Side-chain requirements at a nanobody interface with a Chryseobacterium FISUMP domain

The nanobody covered a patch of strands and loops on a FISUMP domain-containing protein from Chryseobacterium. This surface presented several aromatic rings, interspersed with small polar residues and with charges of both signs. All structures and outcomes discussed here came from a structural model and remain predictions, untested by experiment.

Target sequence: MATPYTPATAISGWSTERAADKAWNNGTEAAPFKTINDPCPSGFRIPTRNEWAAFTQASTVTNIGIWATTKSDGASNFSAAKRFINNKNIITLPAAGRHSSGTGALDSRGYGASYWSSTEFSGTNSYNLTFTEEGAIYPAYDFNRAVGMSVRCISE

Starting nanobody: QVQLQESGGGLVQAGSSLRLACAATGSTYPPYVMGWYRQAPGKQRGMVAIIFRSGRGIYADSVKGRFTISRDNAKNTVYLQMNSLKPEDTATYYCHAIHDDDDDPGTFLDEYWGQGTQVTVSS

Co-folded model of the target and the binder:
Amino acid sequence: MATPYTPATAISGWSTERAADKAWNNGTEAAPFKTINDPCPSGFRIPTRNEWAAFTQASTVTNIGIWATTKSDGASNFSAAKRFINNKNIITLPAAGRHSSGTGALDSRGYGASYWSSTEFSGTNSYNLTFTEEGAIYPAYDFNRAVGMSVRCISE
Amino acid sequence: QVQLQESGGGLVQAGSSLRLACAATGSTYPPYVMGWYRQAPGKQRGMVAIIFRSGRGIYADSVKGRFTISRDNAKNTVYLQMNSLKPEDTATYYCHAIHDDDDDPGTFLDEYWGQGTQVTVSS
Repeated sequence: MATPYTPATAISGWSTERAADKAWNNGTEAAPFKTINDPCPSGFRIPTRNEWAAFTQASTVTNIGIWATTKSDGASNFSAAKRFINNKNIITLPAAGRHSSGTGALDSRGYGASYWSSTEFSGTNSYNLTFTEEGAIYPAYDFNRAVGMSVRCISE
Repeated sequence: QVQLQESGGGLVQAGSSLRLACAATGSTYPPYVMGWYRQAPGKQRGMVAIIFRSGRGIYADSVKGRFTISRDNAKNTVYLQMNSLKPEDTATYYCHAIHDDDDDPGTFLDEYWGQGTQVTVSS
């Protein structure tokens, strides 16, 4: 069962101002260190880029639910998701879409999703996991931090 | 609208080099991501290398150290320099591009594919 941690539209994704560097993880990929700015509850954190990449590579991925066929017609679609299965773990990631940096408008729910990692790429972009139903899965995509994306929390 | 035109494939001996090129036409600005995937008979299409508009590249483990991806944003063209080719590199190589604009909701992960170019490496 997926933990329903709704994307609070990662606070910085709704504004034209970027979050400070290392806002969520003040450690490294190999030894992450959760900061007080990480939106996950106590005892949980946002995955790093390498964690998303390793998890994706180690998983069998299946689609569940009914996915939208266009980017604009899925606003009420809450059933579409990818299910990632490896040995001991099942994680279900809804196709929650994302929110544009310009207007904050919801885009592509039911068609695809983006999930932040705690790893920053540059002064403007952070890494994220991005996918559509039938397209490639990009566990190390980088994109503008002003975009509102979903957050999936994992145990520290 | 975006069309991808591949060139540079062929038949070569193991140990040789090839350079693939792919030009994106029908776009007024460089694609956010460009890259190369390959598919051998009986296998699924797999990522070889991709490169972001910024120049950041990602490589499959099987090609690291032998292949180099690059792009020329002024020409909307991606290149794959393939050195030390092995028979295992034999495949159809497909150019790949993504438009994705952070302030345009209609562009979420618009993916485009070329028709493919054959690379055959004989021992």

Residues are numbered sequentially along each chain, without an antibody numbering scheme. Initially, the binder's CDR1 and CDR2 lay against the target's aromatic stretch from Y138 to F143, which includes the acidic D142, while CDR3 reached across to the target's R98 and K71. Each mutant was made from, and compared with, the best design so far, called the reference.

1. D103T changed a CDR3 aspartate that only grazed the target's S100, S101 and G102. Predicted binding was essentially unchanged, and the starting design remained the reference. Threonine brushed the same residues, suggesting that the charge at this peripheral position mattered little.

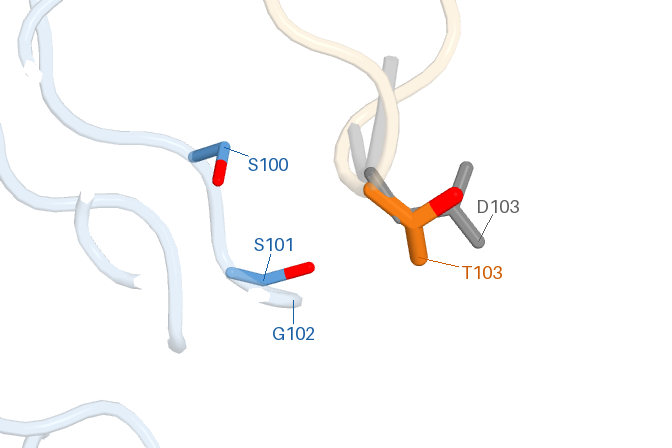
D103T beside target S100, S101 and G102, with the old side chain in gray, the new one in orange and target residues in blue, as in all the close-ups. Here and below, any dashes link polar atoms that lie close in one sampled model; the text counts only contacts that most of the models share.

2. E111R reversed the charge of a CDR3 glutamate that hydrogen-bonded to target Y138. The modelled interaction became much weaker, and the mutation was dropped. The binder could no longer be placed with confidence, so the cause was uncertain, although arginine cannot take over a carboxylate's role as a hydrogen-bond acceptor.

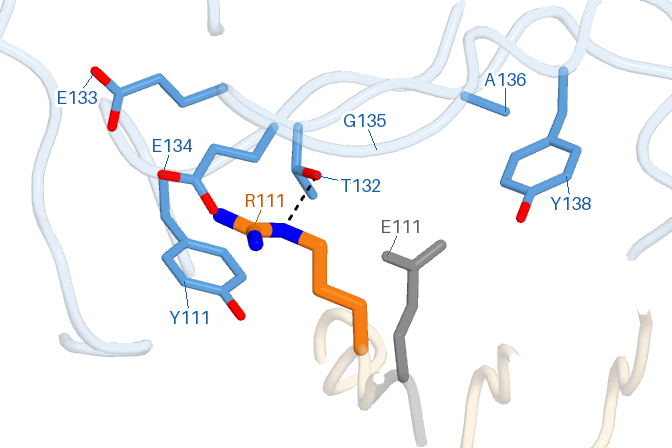
E111R with target Y111, Y138 and the stretch from T132 to A136.

3. D100S/D102N removed two CDR3 charges. Binder D100 had formed a salt bridge with target R98, hydrogen-bonded to Y141 and rested on F143, while binder D102 had hydrogen-bonded to target S101 and N144. The pair was predicted to destabilize the complex severely and was discarded. No reliable pose emerged. Losing the salt bridge was a plausible cause, but the two mutations could not be separated.

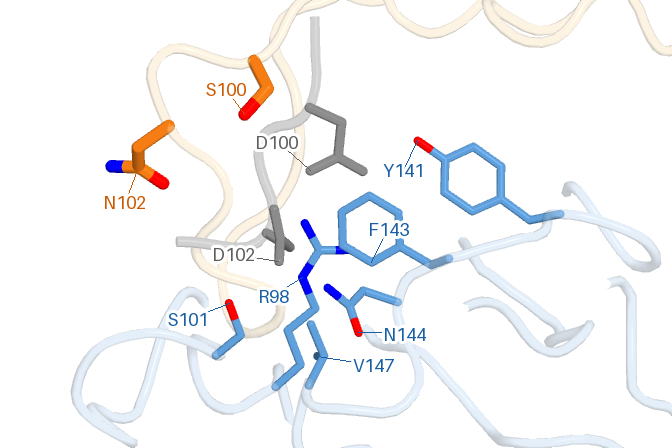
D100S/D102N laid onto the reference pose, with target R98, S101, Y141, F143 and N144.

4. G106A/L109K altered a CDR3 glycine that lightly touched target K71 and D107, and a leucine that lay against target T130, T132, Y138 and Y141. This mutant was predicted to bind far more weakly and was not kept. Its placement was uncertain. Burying a charge in the leucine's site would probably be costly, though replacing glycine may also have strained the loop.

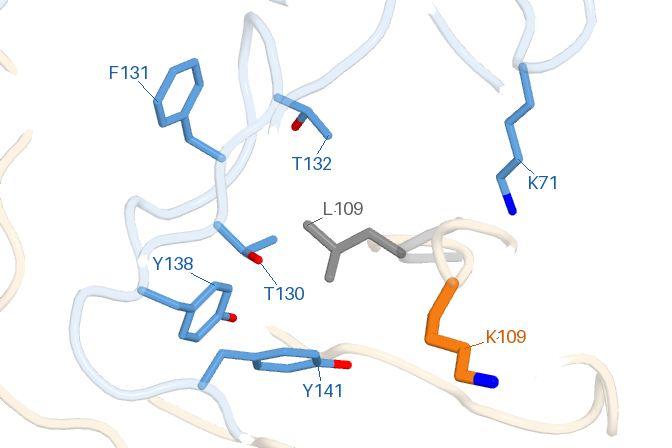
L109K among target T130, T132, Y138 and Y141.

5. D100F/F108M replaced the binder's salt-bridging aspartate and a CDR3 phenylalanine seated in a target pocket formed by K71, R98, S108, Y111, G112, A113, T130 and T132. The modelled interaction weakened sharply, leaving the reference as it was. Again, no dependable pose was found. The missing charge, the exchange of a rigid ring for a flexible chain, or both could have been responsible.

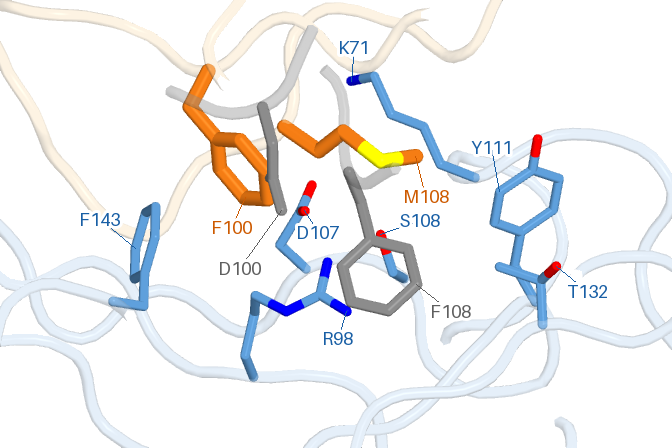
D100F/F108M with target K71, R98, Y111, T132 and F143.

6. V33Y enlarged a CDR1 valine that made only glancing contact with target Y141. The mutation was predicted to destabilize the complex and was rejected. Tyrosine engaged Y141 no better, while binder F52 lost contact with that ring and binder R56 lost both target Y127 and a hydrogen bond to the A140 backbone. The added bulk may have disturbed CDR2.

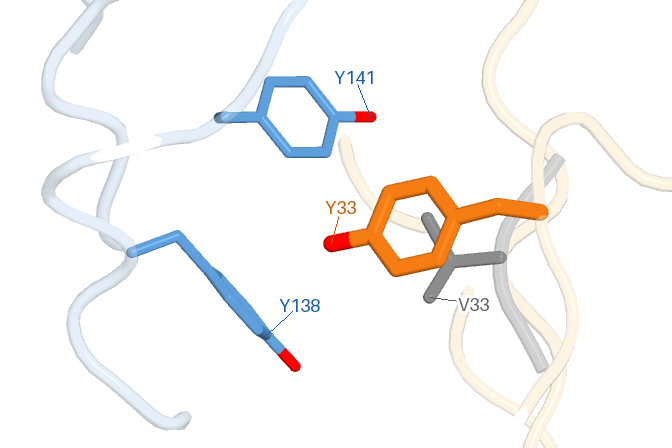
V33Y near target Y138 and Y141.

7. P105I replaced a CDR3 proline resting on target S100 and D107. The mutant was predicted to bind more tightly and became the reference. Isoleucine lay against target A105. Elsewhere, binder V33 settled onto target Y141, and the framework residues Y37 and R45 gained hydrogen bonds to target Y138 and the E134 backbone, respectively, although some other contacts were lost. Releasing proline's backbone constraint while retaining a nonpolar side chain may have let the binder seat itself better.

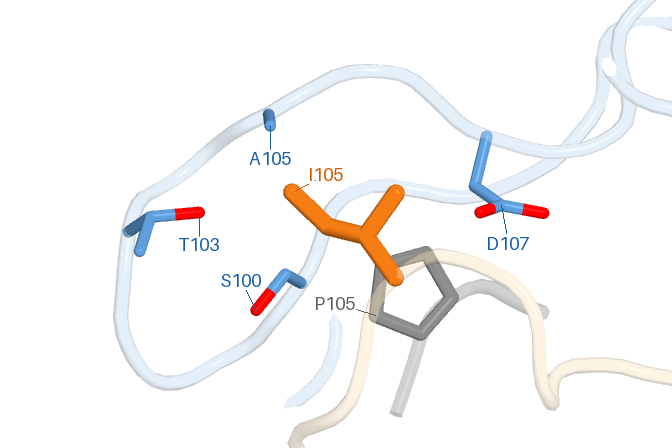
P105I with target S100, T103, A105 and D107.

8. Y32K/E111R introduced two positive charges. In CDR1, Y32 had hydrogen-bonded to target N125 and D142 and lain against Y141 and F143; binder E111 now hydrogen-bonded to target T132. The modelled interaction got weaker, and the pair was set aside. K32 formed a salt bridge with target D142 but gave up N125, and R111 hydrogen-bonded to target Y111 and T132. These bonds apparently did not offset losses that included the contacts of binder V33 with target Y141 and binder R45 with target E134.

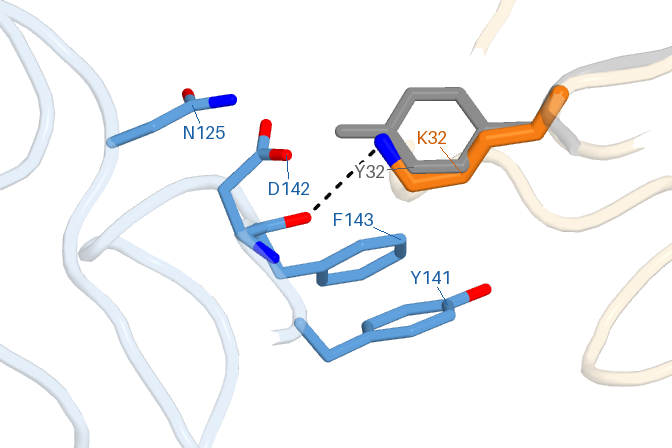
Y32K with target N125, Y141, D142 and F143.

9. R56W replaced a CDR2 arginine that touched target F121, hydrogen-bonded to the A140 backbone and formed a salt bridge with D142. Weaker binding was predicted, so the reference stood. Tryptophan found no stable contact, the binder shifted, and its Y32 lost hold of target D142 and F143. The large ring seemed to offer nothing in return for the arginine's interactions.

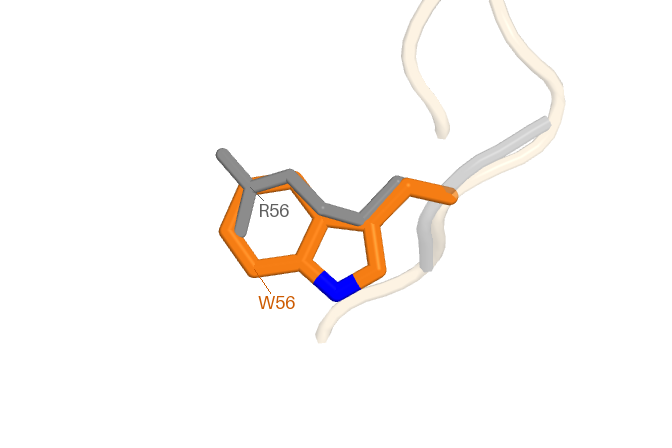
R56W with the reference binder laid onto the new pose, where no target residue was close enough to be drawn.

10. Y32K/D102Y replaced the tyrosine bonded to target N125 and D142, along with an aspartate that now lay against target F143 and V147. Together they were predicted to destabilize the complex, and neither was adopted. K32 again paired with target D142 but lost F143, while Y102 added contacts with target S101 and N144. As in mutant 8, binder V33, R45 and F52 lost contacts, which may have outweighed the local gains.

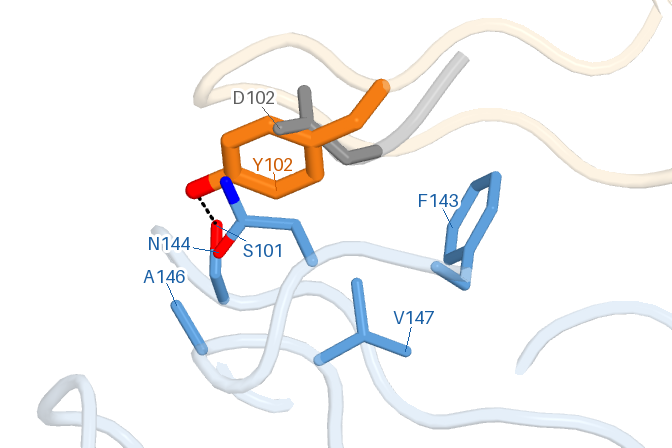
D102Y with target S101, F143, N144 and V147.

11. E111R was next made alone in the P105I background, removing the glutamate's hydrogen bond to target T132. The mutant was predicted to bind much more weakly and was abandoned. Arginine only skimmed target G135, A136 and Y138, and the pose shifted, pulling binder Y32 off target D142 and F143. All three mutants containing R111 had thus fared poorly, suggesting that a long cation did not suit this site, even when it found hydrogen bonds.

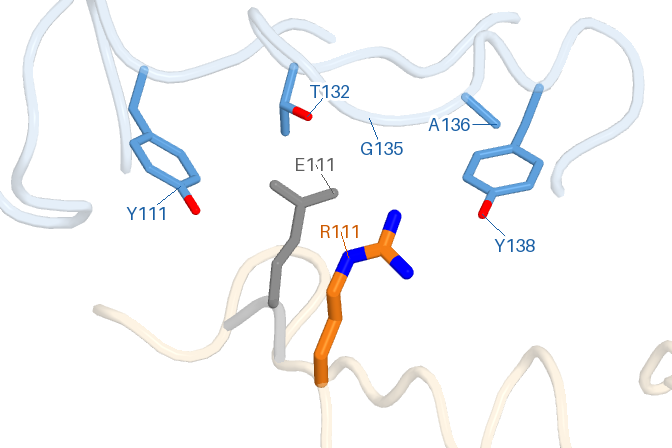
E111R with target Y111, T132, G135, A136 and Y138.

12. Y32K/R56M changed two binder residues that contacted target D142, the tyrosine through hydrogen bonds and the arginine through a salt bridge. The modelled interaction got stronger, and this mutant became the reference. In a shifted pose, K32 formed the salt bridge while lying against target Y141 and F143, and M56 rested on target A140. Binder V33 and F52 gained contact with target Y138, although the framework hydrogen bonds from Y37 and R45 disappeared. Removing R56 may have made room for lysine at D142, but neither mutation was tested alone.

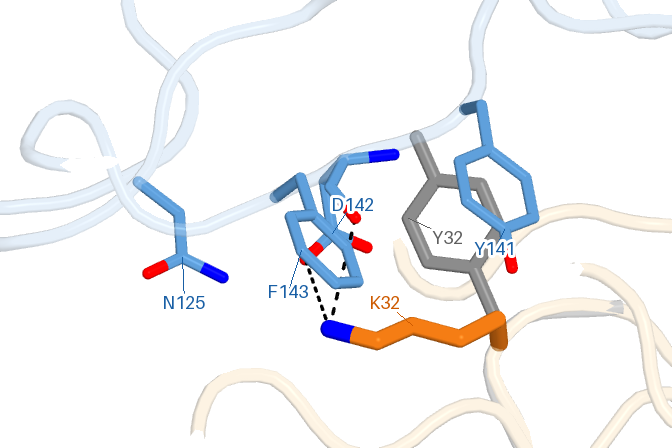
Y32K with target N125, Y141, D142 and F143, the previous reference being laid onto the new pose.

13. V33H/R53N replaced the valine now lying against target Y138 and Y141, and a CDR2 arginine that touched target F121 and formed a second salt bridge with D142. The pair was predicted to destabilize the complex greatly and was not retained. H33 kept Y141 and hydrogen-bonded to D142, but N53 had no persistent partner. Target Y138 lost its packing with binder positions 33, 50 and 52. Both this and the missing salt bridge probably contributed.

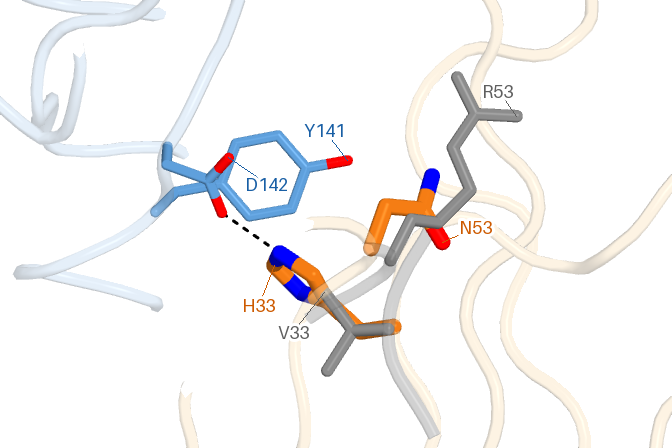
V33H/R53N with target Y141 and D142, the reference binder being laid onto the new pose.

14. R53F changed only the arginine that spanned target F121 and D142. The modelled interaction weakened, and the reference was unchanged. Phenylalanine preserved the contact with F121 but could not form the salt bridge, the likely source of the loss. New hydrogen bonds from binder D102 to target S101 and N144, replacing one to N125, did not compensate.

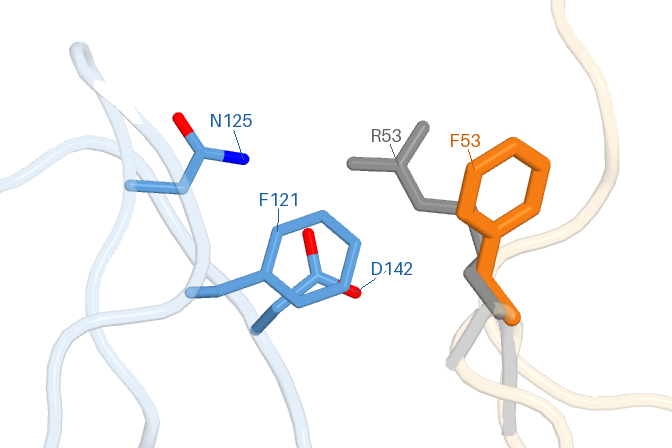
R53F with target F121, N125 and D142.

15. D100Y/F108L replaced the aspartate bonded to target R98 and Y141, and the phenylalanine in the neighbouring pocket. The mutant was predicted to bind more weakly and was passed over. Y100 retained only target F143, whereas L108 kept the backbone hydrogen bond to target K71 and all of the packing except that with A113. The contacts pointed to the lost aspartate as the greater cost, though neither mutation was isolated.

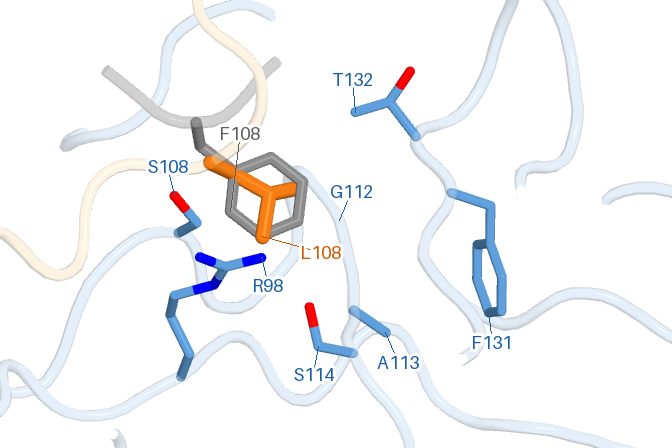
F108L among target R98, S108, G112, A113 and T132.

16. K32L replaced the lysine that lay against target Y141 and F143 and bonded to both the side chain and backbone of D142. A large loss of affinity was predicted, and lysine was kept. Leucine still touched both rings but made neither bond to D142, while binder R53 and I58 also lost contacts. Nonpolar packing alone therefore appeared insufficient here.

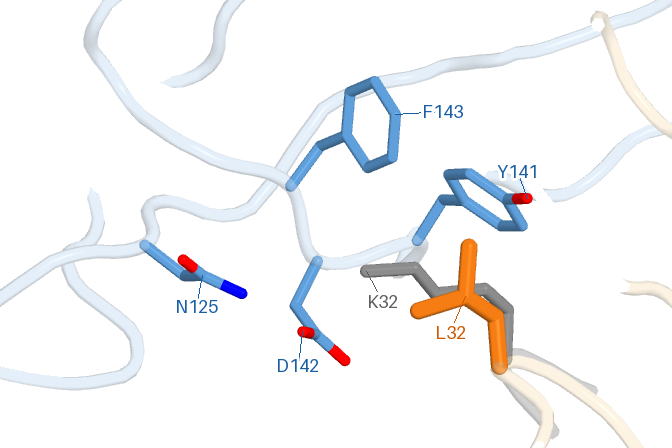
K32L with target N125, Y141, D142 and F143.

17. R53I put a branched aliphatic side chain in place of the arginine contacting target F121 and D142. It was predicted to destabilize the complex and was not carried forward. Like phenylalanine, isoleucine retained F121 and forfeited the salt bridge, supporting the inference that this position needed its charge.

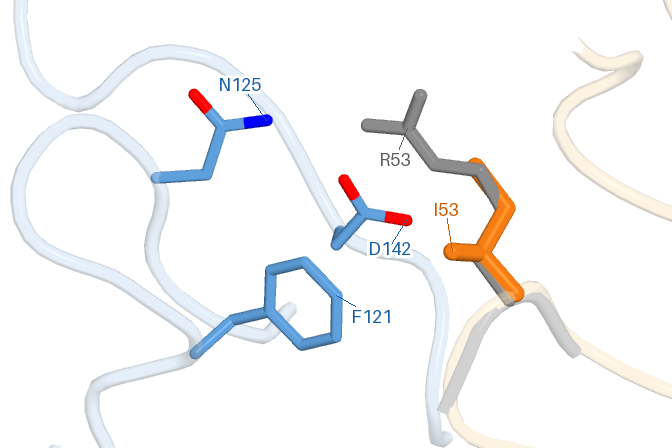
R53I with target F121, N125 and D142.

The best design overall was mutant 12, carrying Y32K/R56M/P105I. It was predicted to bind far more tightly than the starting nanobody, and its interface was modelled with confidence.

Final nanobody: QVQLQESGGGLVQAGSSLRLACAATGSTYPPKVMGWYRQAPGKQRGMVAIIFRSGMGIYADSVKGRFTISRDNAKNTVYLQMNSLKPEDTATYYCHAIHDDDDDIGTFLDEYWGQGTQVTVSS

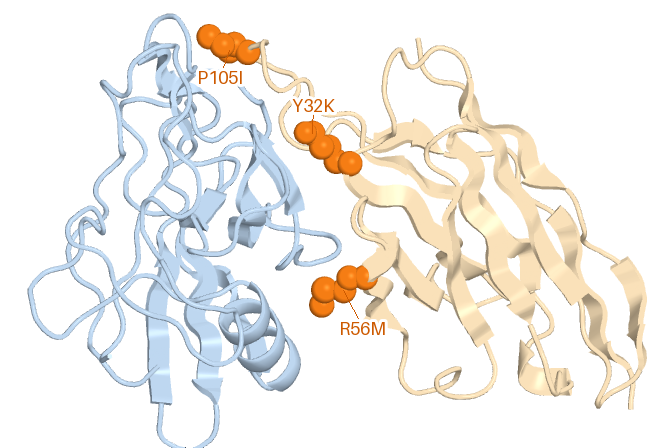
The whole final complex, with the target in pale blue, the binder in pale orange and the side chains that differ from the start as orange spheres.

The predictions favored two positive side chains, the binder's K32 and R53, converging on target D142 while packing against nearby aromatic rings. Lysine at 32 was favored only in company with methionine at 56. Around target Y138 and Y141, the preferred design placed a nonpolar cluster of binder V33, I50, F52, I98 and L109. In CDR3, it paired D100 with target R98 and D110 with target K71, filled the pocket with F108, and carried isoleucine rather than proline at 105. Support for binder D100, F108 and L109 came from their contacts and from double mutants, while I50, F52, I98 and D110 were never varied. Position 103 accepted threonine as readily as aspartate.

The predictions argued against nonpolar replacements for binder K32 or R53, bulky rings at 33 or 56, and arginine at 111. Less directly, they disfavored removing the acid at 100 or introducing a charge at 109. Overall, they favored a binder that paired the target's charges and covered its aromatic rings without crowding them.